Recognition of a helix-turn-helix motif protein by an antibody Fv

The surface covered by this antibody consists of short helical stretches and the loops that join them, on a helix-turn-helix motif protein from Azonexaceae. It presents leucine and alanine side chains, several arginines, and exposed backbone at the turns. All structures here are computed, and the verdicts on binding express the predicted quality of the interface, untested by experiment.

Target sequence: MPSALTCLARNASHSSLSGLRRLLGLSQAALAGRLGVSQPHVAQLESQADMHLGTLRRHIAALGGELELVVRFPDQRIEIVLPDNNTPHPPH

Starting Fv: VH: QVQLVESGGVVVQPGGSLRLSCAASGFTFSDAWMHWVRQAPGKGLEWVSLIIPRLGITHYSDSVKGRFTISRDNSKNSLYLQMNSLRTEDTALYYCAKQSTGDDVESDSFAWGQGTLVTVSS VL: QSVLTQPPSASGTPGQRVTISCSGSSANVDILGVNWYQHLPGTAPKLLIYSNNKRPSGVPDRFSGSKSGTSASLAISGLQSEDEADYYCAALLYGRPYVFGGGTKLTVL

A model of the two together, with the target as the first chain:
Amino acid sequence: MPSALTCLARNASHSSLSGLRRLLGLSQAALAGRLGVSQPHVAQLESQADMHLGTLRRHIAALGGELELVVRFPDQRIEIVLPDNNTPHPPH
Amino acid sequence: QVQLVESGGVVVQPGGSLRLSCAASGFTFSDAWMHWVRQAPGKGLEWVSLIIPRLGITHYSDSVKGRFTISRDNSKNSLYLQMNSLRTEDTALYYCAKQSTGDDVESDSFAWGQGTLVTVSS
Amino acid sequence: QSVLTQPPSASGTPGQRVTISCSGSSANVDILGVNWYQHLPGTAPKLLIYSNNKRPSGVPDRFSGSKSGTSASLAISGLQSEDEADYYCAALLYGRPYVFGGGTKLTVL
Repeated sequence: MPSALTCLARNASHSSLSGLRRLLGLSQAALAGRLGVSQPHVAQLESQADMHLGTLRRHIAALGGELELVVRFPDQRIEIVLPDNNTPHPPH
Repeated sequence: QVQLVESGGVVVQPGGSLRLSCAASGFTFSDAWMHWVRQAPGKGLEWVSLIIPRLGITHYSDSVKGRFTISRDNSKNSLYLQMNSLRTEDTALYYCAKQSTGDDVESDSFAWGQGTLVTVSS
Repeated sequence: QSVLTQPPSASGTPGQRVTISCSGSSANVDILGVNWYQHLPGTAPKLLIYSNNKRPSGVPDRFSGSKSGTSASLAISGLQSEDEADYYCAALLYGRPYVFGGGTKLTVL
């Protein structure tokens, strides 16, 4: 693949959530519509340093992706599979 | 104003191949989530394929996976669907569609072309 | 088959309220960004509801949408004869791209 794809792969490995969203051609308004939240709520989530795993998983799903959890040791990569990650988020 | 014009639909025999084209204008094509959606005679709409910008990400329905290939040419503002190993059940009106993923008010809504008819018969 | 399930048909009489459901293939799988379309043969589908429950300009408020995690519903109140059409939900599912339901043929009796 040409050098443009290599550049995209490098950017994706270091992208913030907002960077990934923009790379996928999605506005905050579009993502908010998918999640059923306000656009300011998306902005807040994108700026957070700490987020519940369920919230992150749903956010990645709304981007059209799938979240994989990986622990890396010096010579090993182990994927963690957590129980039931599709339970709907409780309403307020 | 979004305009999408499909072309290339013809009569073709089972086992044959055909490439559909969609000429796009009125939006930044290189940023767009683009789809093919089809409707067989007397049937409902069936989503066929999606291409997401920049990362080369494509998705296919199970009914066409391995036989159809979606692609885009941003320099020509064009979307394509290469259809191989065609079957009679692939007979349908094929729509090109743009999904609204930008600042448009109607999030994830589709803008549609007029469709191009593919008939697969002996 | 569609991964979004709708009843194949629905019916009502003028003035009544009709609901059409849309759900993923598993009760545990969320559906996201639900849109509803009205489709008359020979025309492009018309958007009725976007982002689960929002109406585009020009769509009467007798059309409403709701969503509860894994399923969505379109409601049509004050049913009119011109509402006789096919109705489709479309949504994103975890592990699946944006897809359409199989459609519901609404008959006004």

HC and LC denote the heavy and light chains, numbered sequentially along each sequence and not by an antibody convention. At the start, HC W33 lies against target L26 and R34 and hydrogen-bonds to the backbone of L24, while HC T101 and G102 bond to target S27. HC D108 forms a salt bridge with target R34, and LC D30 forms another with target R58. Each mutant is compared with the baseline, the best design up to that point.

The mutant carrying LC S51A and Y94V is predicted to bind better and becomes the baseline. In CDR-L2, alanine rests on target G33 as serine did. In CDR-L3, the tyrosine lay against target R57, A61 and E66 and bonded to the backbone of L67, whereas valine touches A61 and N86. HC W33 also gains target L63. A smaller side chain may let the surfaces settle closer, although the two substitutions cannot be judged separately.

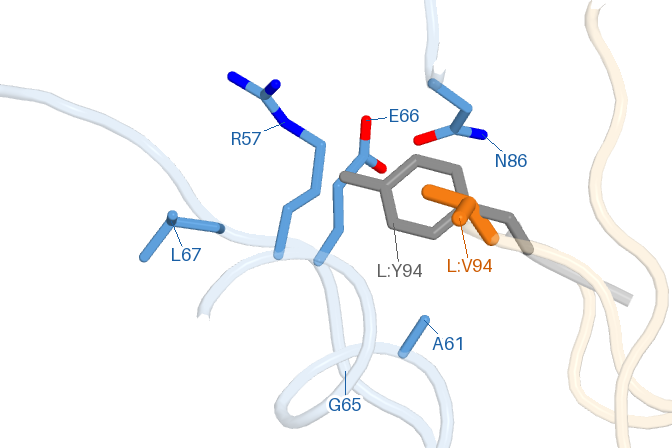
LC Y94V beside target R57, A61, E66, L67 and N86, with the old side chain gray, the new one orange and target residues blue. Only one of the repeated predictions is pictured each time, with dashes for its possible hydrogen bonds; the text counts only contacts that most of the models share.

With HC Q99E, predicted affinity is higher, and the substitution is kept. This CDR-H3 glutamine only grazed target R34, but glutamate lies against it and forms a salt bridge. The two side chains are nearly the same shape, so the added charge is the likely benefit. HC D108 gives up its own bridge to that arginine, suggesting that position 99 is the better place for the acid. LC N52 gains a hydrogen bond to the backbone of target G36, while HC T101 loses one to G25.

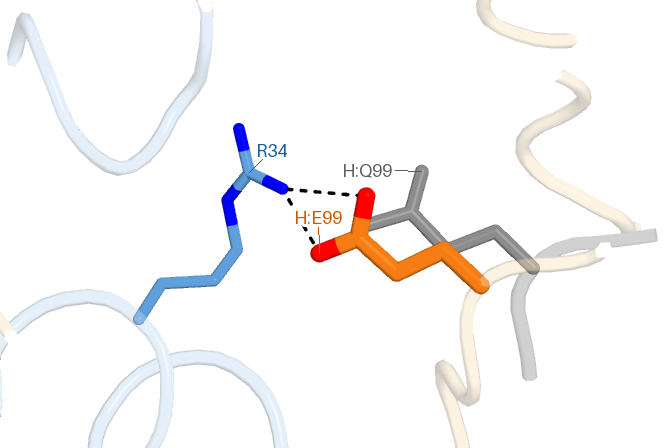
HC Q99E with target R34.

Combining HC I57L with LC N28L, K54F and L92H gives a mutant that is inferior by the score, and it is set aside. HC 57 and LC 54 lose their faint contacts with target L24 and V37, respectively. LC 28 still touches target N85 and LC 92 still touches R34, but the bond from LC N52 to target G36 disappears. The new hydrophobic groups find no new partners, and no single substitution can be blamed.

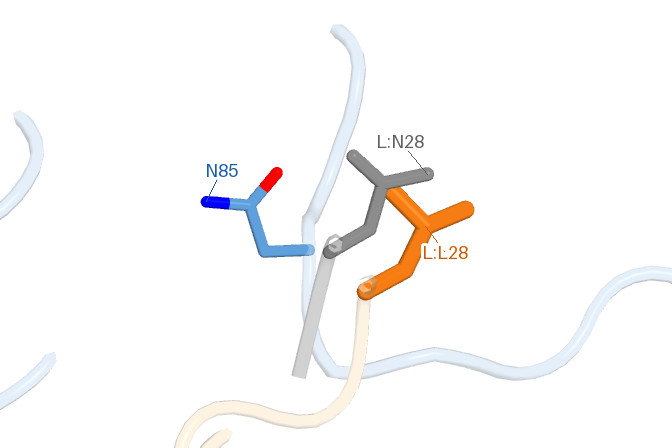
LC N28L with target N85.

LC D30E together with G95D is predicted to bind far worse. The CDR-L1 aspartate had a salt bridge to target R58 and a backbone hydrogen bond to N86. Glutamate retains the charge but makes no lasting contact, and neither does the aspartate at LC 95. Nearby, LC L32 leaves target A62. The longer acid may fit poorly, or losing the flexible glycine may disturb CDR-L3.

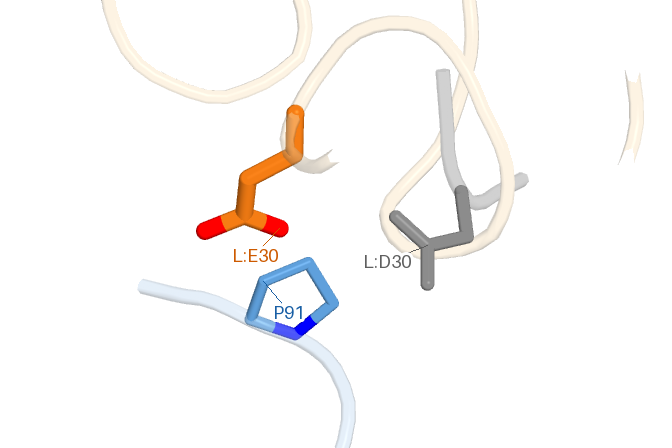
LC D30E with target P91, the old binder superimposed on the new pose.

LC V29I alone lowers predicted affinity. Valine only brushes target N85 and N86, and isoleucine has no stable contact. The losses spread to other residues: LC N28 leaves target N85, LC L32 leaves L35, and LC N52 no longer bonds to G36. Position 29 probably supports the shape of CDR-L1, where even one extra carbon could displace its neighbors.

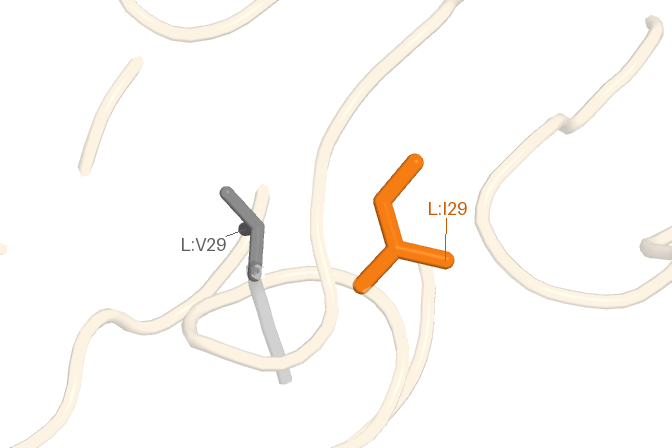
LC V29I, with the old binder superimposed on the new pose and no target residue near enough to draw.

A mutant with HC D31P, E99T and G102S plus LC D30N is predicted to bind worse. HC T99 offers target R34 a hydrogen bond in place of a salt bridge, and LC N30 touches target R58 without the charge pairing or the bond to N86. HC S102 preserves the backbone bond to target S27, while HC P31 loses a marginal contact with G25. Neutralizing both arginine partners is a plausible cause, though four changes leave room for others.

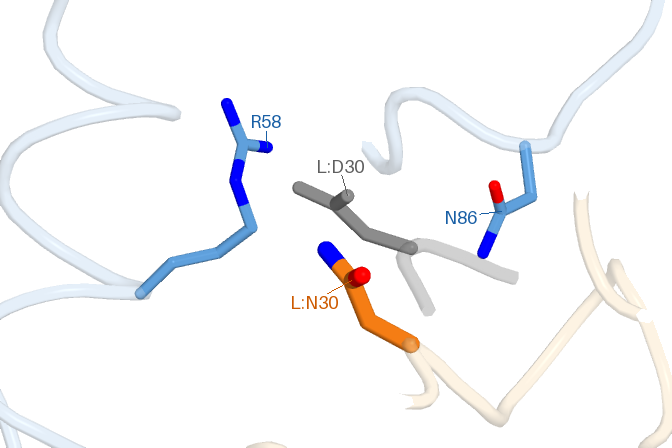
LC D30N with target R58 and N86.

The set of LC A51S, K54Q, L92P and L93I is superior by the score, and all four pass into the baseline. The restored serine still sits on target G33, and Q54 makes no persistent contact. Proline replaces leucine against target R34, and position 93 trades a glancing contact with N86 for one with A61. The main gains lie elsewhere: the LC P97 backbone bonds to target R34, LC L32 reaches A61, and HC T101 recovers its bond to G25, although HC R54 slips from L23. Proline may hold CDR-L3 in a useful shape, but its contribution is not isolated.

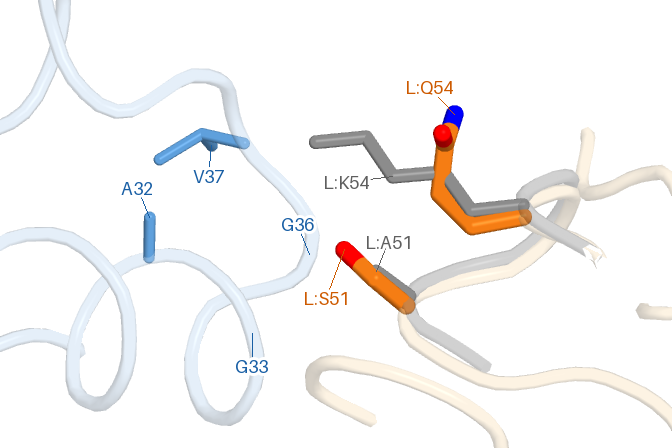
LC A51S and K54Q near target A32, G33, G36 and V37.

HC E106T leaves predicted affinity about the same, so the baseline stands. Neither residue engages the target consistently. Unlike the acid at HC 99, this CDR-H3 charge has no target partner and appears dispensable.

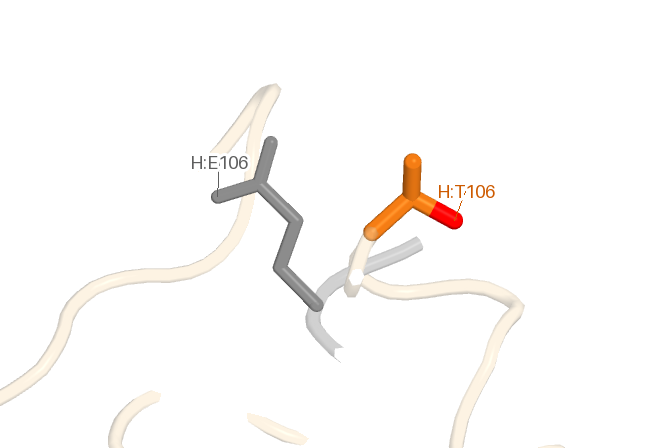
HC E106T, with the old binder overlaid on the new pose and no target residue within drawing range.

LC D30S with S51N is roughly level by the score and is not adopted. Serine gives up the salt bridge to target R58 and touches N86 instead. Asparagine extends from target G33 to G36 and bonds to the backbone of V37, while LC G33 loses its backbone bond to target L35. Gains and losses may cancel, but in this setting the R58 bridge is evidently not essential.

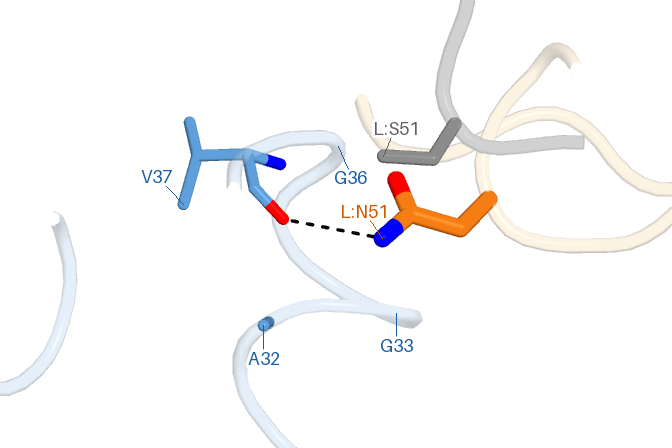
LC S51N with target A32, G33, G36 and V37.

Pairing HC T101S with LC S51N also makes no clear difference to predicted binding, and neither is retained. Serine keeps the hydrogen bonds to target G25 and S27 but, lacking threonine's methyl group, loses the packing on L26. Asparagine again reaches target G36 and V37. Those extra contacts bring no net gain in either pairing.

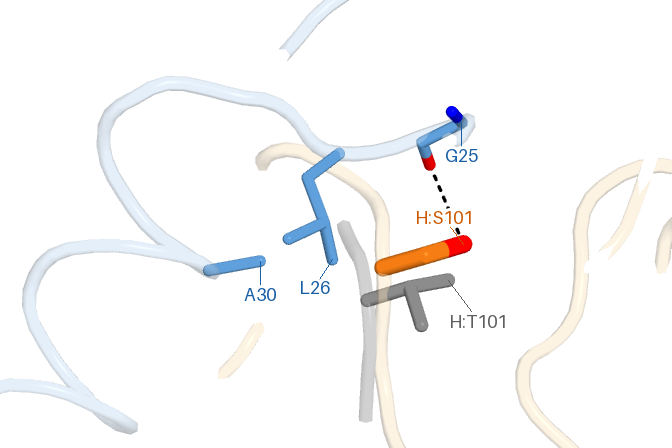
HC T101S with target G25, L26 and A30.

With LC L32I and I93W, predicted affinity is much lower. Leucine spanned target L35, R58, A61 and A62, whereas isoleucine reaches only R58, and the tryptophan finds no regular partner. The bonds from LC G33 and N52 to the target backbone at L35 and G36 also go. Isoleucine branches closer to the main chain and may fit this largely nonpolar patch poorly, though the bulky tryptophan could also be responsible.

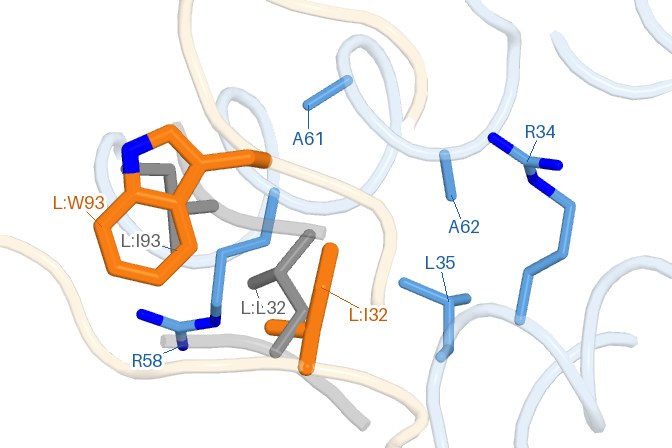
LC L32I and I93W with target R34, L35, R58, A61 and A62.

HC R54I is far inferior by the score. In CDR-H2, arginine only skims target R22 and L23, and isoleucine actually packs against L23. Across the interface, however, LC D30 and L32 both lose target R58, which LC I31 now touches. The local contacts do not explain so large a penalty, and a subtle reseating of the Fv is one possibility.

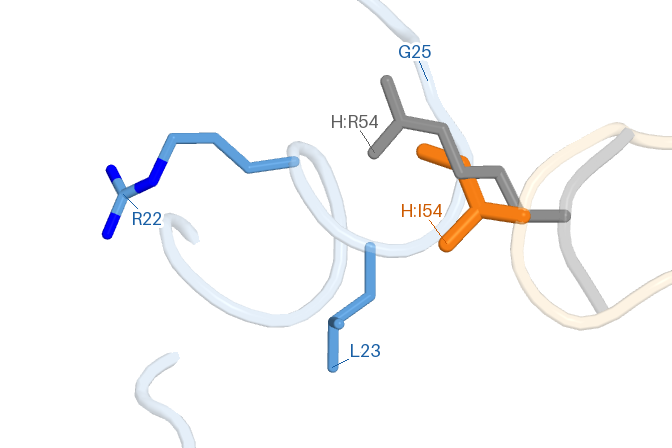
HC R54I with target R22, L23 and G25.

The combination of HC W33Y, H59N and T101W with LC P92E is predicted to bind far worse. No reliable binding arrangement emerges, so only the former contacts can be described. HC W33 joined target L24, L26, R34 and L63, HC H59 bonded to the backbone of G64, HC T101 held the turn from G25 to S27, and LC P92 lay against R34. Disturbing so much of the center at once probably removes what positions the Fv.

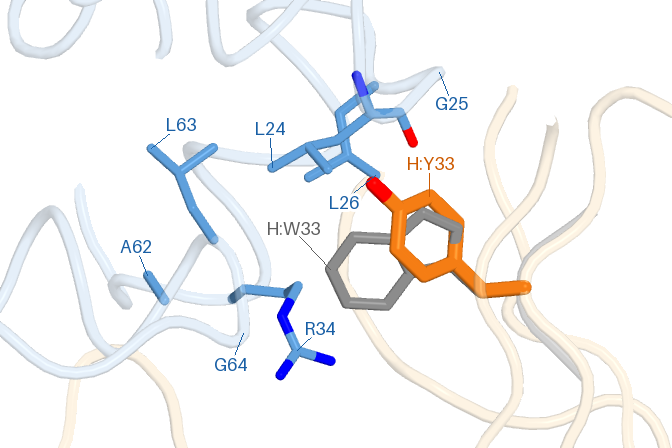
HC W33Y placed on the earlier design's pose, with target L24, G25, L26, R34, A62, L63 and G64.

LC I31V is essentially equivalent by the score, and isoleucine stays. Neither side chain holds a contact with the target, and the loss of the bond from HC T101 to target G25 carries no evident cost.

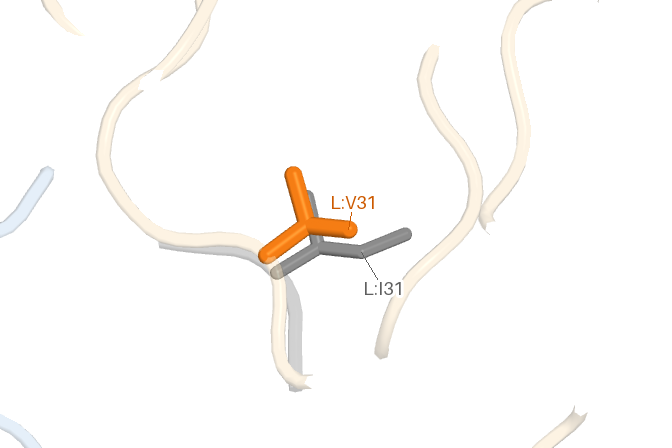
LC I31V, with no target residue close enough to show.

Predicted affinity falls sharply with LC P97W. The proline's backbone bonded to target R34, but tryptophan makes no stable contact. HC E99 loses its packing on that arginine and LC D30 its packing on target R58, and new contacts such as HC W33 with target G64 do not compensate. The compact proline likely shapes the site that receives R34.

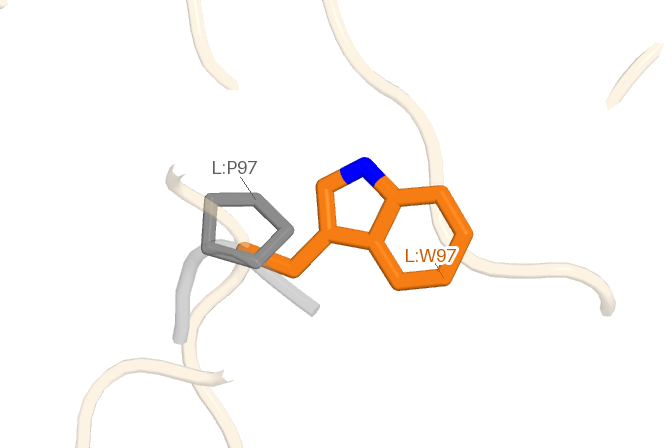
LC P97W, with the old binder superimposed on the new pose and no target residue near enough to appear.

LC G33D is predicted to bind much worse. The glycine made backbone-to-backbone hydrogen bonds with target R34 and L35. Aspartate presses on target G33 and R34 and keeps only the R34 bond, forming no salt bridge. LC L32 and N52 also lose target L35 and G36, respectively. Where two main chains approach this closely, a side chain probably wedges them apart.

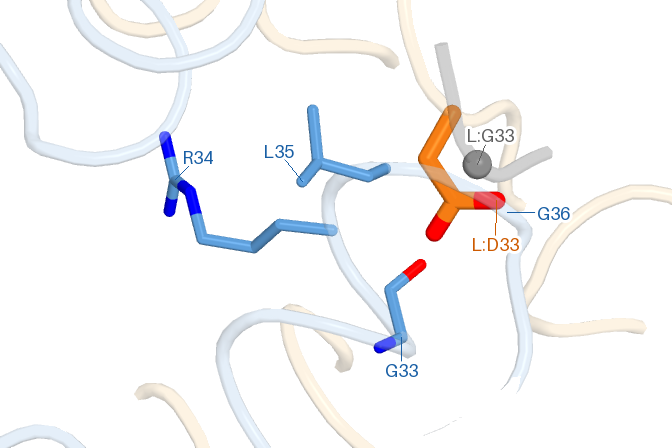
LC G33D with target G33, R34, L35 and G36.

HC S100W with LC N52L is markedly inferior by the score. Tryptophan covers target A29, A30 and G33, where serine scarcely reached A30, but leucine cannot reproduce the asparagine's hydrogen bond to G36. The Fv shifts on the target, and LC D30 loses its salt bridge to R58. Either the added bulk or the missing polar group could drive the movement.

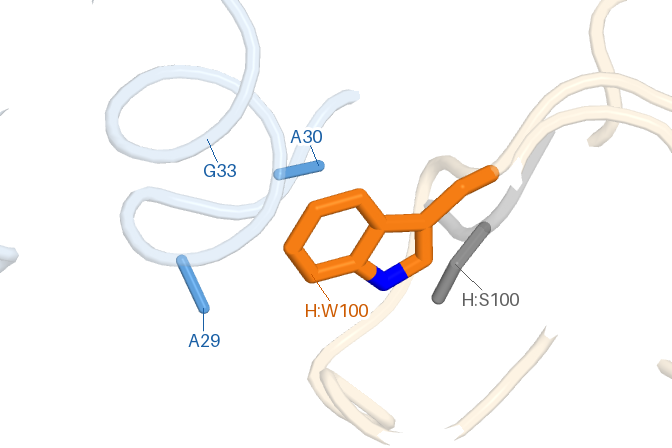
HC S100W with target A29, A30 and G33.

The best design overall carries HC Q99E and LC K54Q, L92P, L93I and Y94V. It is predicted to bind far better than the starting Fv, with moderate confidence in the modelled interface.

Final Fv: VH: QVQLVESGGVVVQPGGSLRLSCAASGFTFSDAWMHWVRQAPGKGLEWVSLIIPRLGITHYSDSVKGRFTISRDNSKNSLYLQMNSLRTEDTALYYCAKESTGDDVESDSFAWGQGTLVTVSS VL: QSVLTQPPSASGTPGQRVTISCSGSSANVDILGVNWYQHLPGTAPKLLIYSNNQRPSGVPDRFSGSKSGTSASLAISGLQSEDEADYYCAAPIVGRPYVFGGGTKLTVL

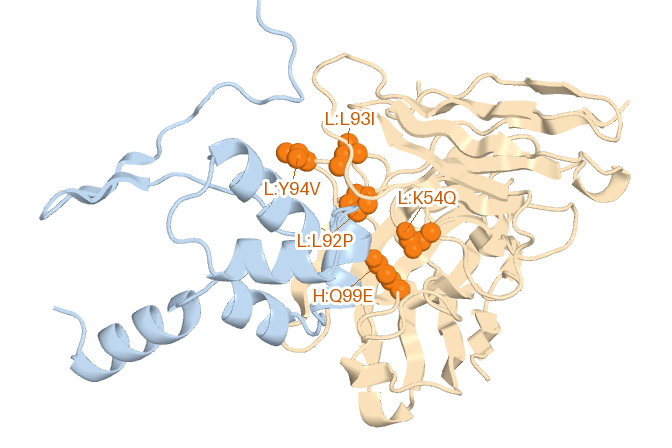
The final complex, with the target pale blue, the binder pale orange and side chains that differ from the start as orange spheres.

The predictions favor a binder built around target R34, with an acid at HC 99, tryptophan at HC 33, and prolines at LC 92 and 97. The target's turns call for hydrogen-bonding partners: a small hydroxyl residue at HC 101 for G25 and S27, glycine at LC 33 for the backbone of R34 and L35, and asparagine at LC 52 for G36. Leucine at LC 32 and valine at LC 94 suit the patch around target A61, and aspartate at LC 30 pairs with R58, though serine is tolerated there alongside LC N51.

Single substitutions support HC E99, HC R54, LC V29, LC G33 and LC P97 most directly, while the other preferences rest on contacts and combined changes. HC 106 and LC 31 accept the replacements tried. The predictions argue against added bulk at LC 29, 33 and 97, and against gaining a local hydrophobic contact at the expense of the wider fit.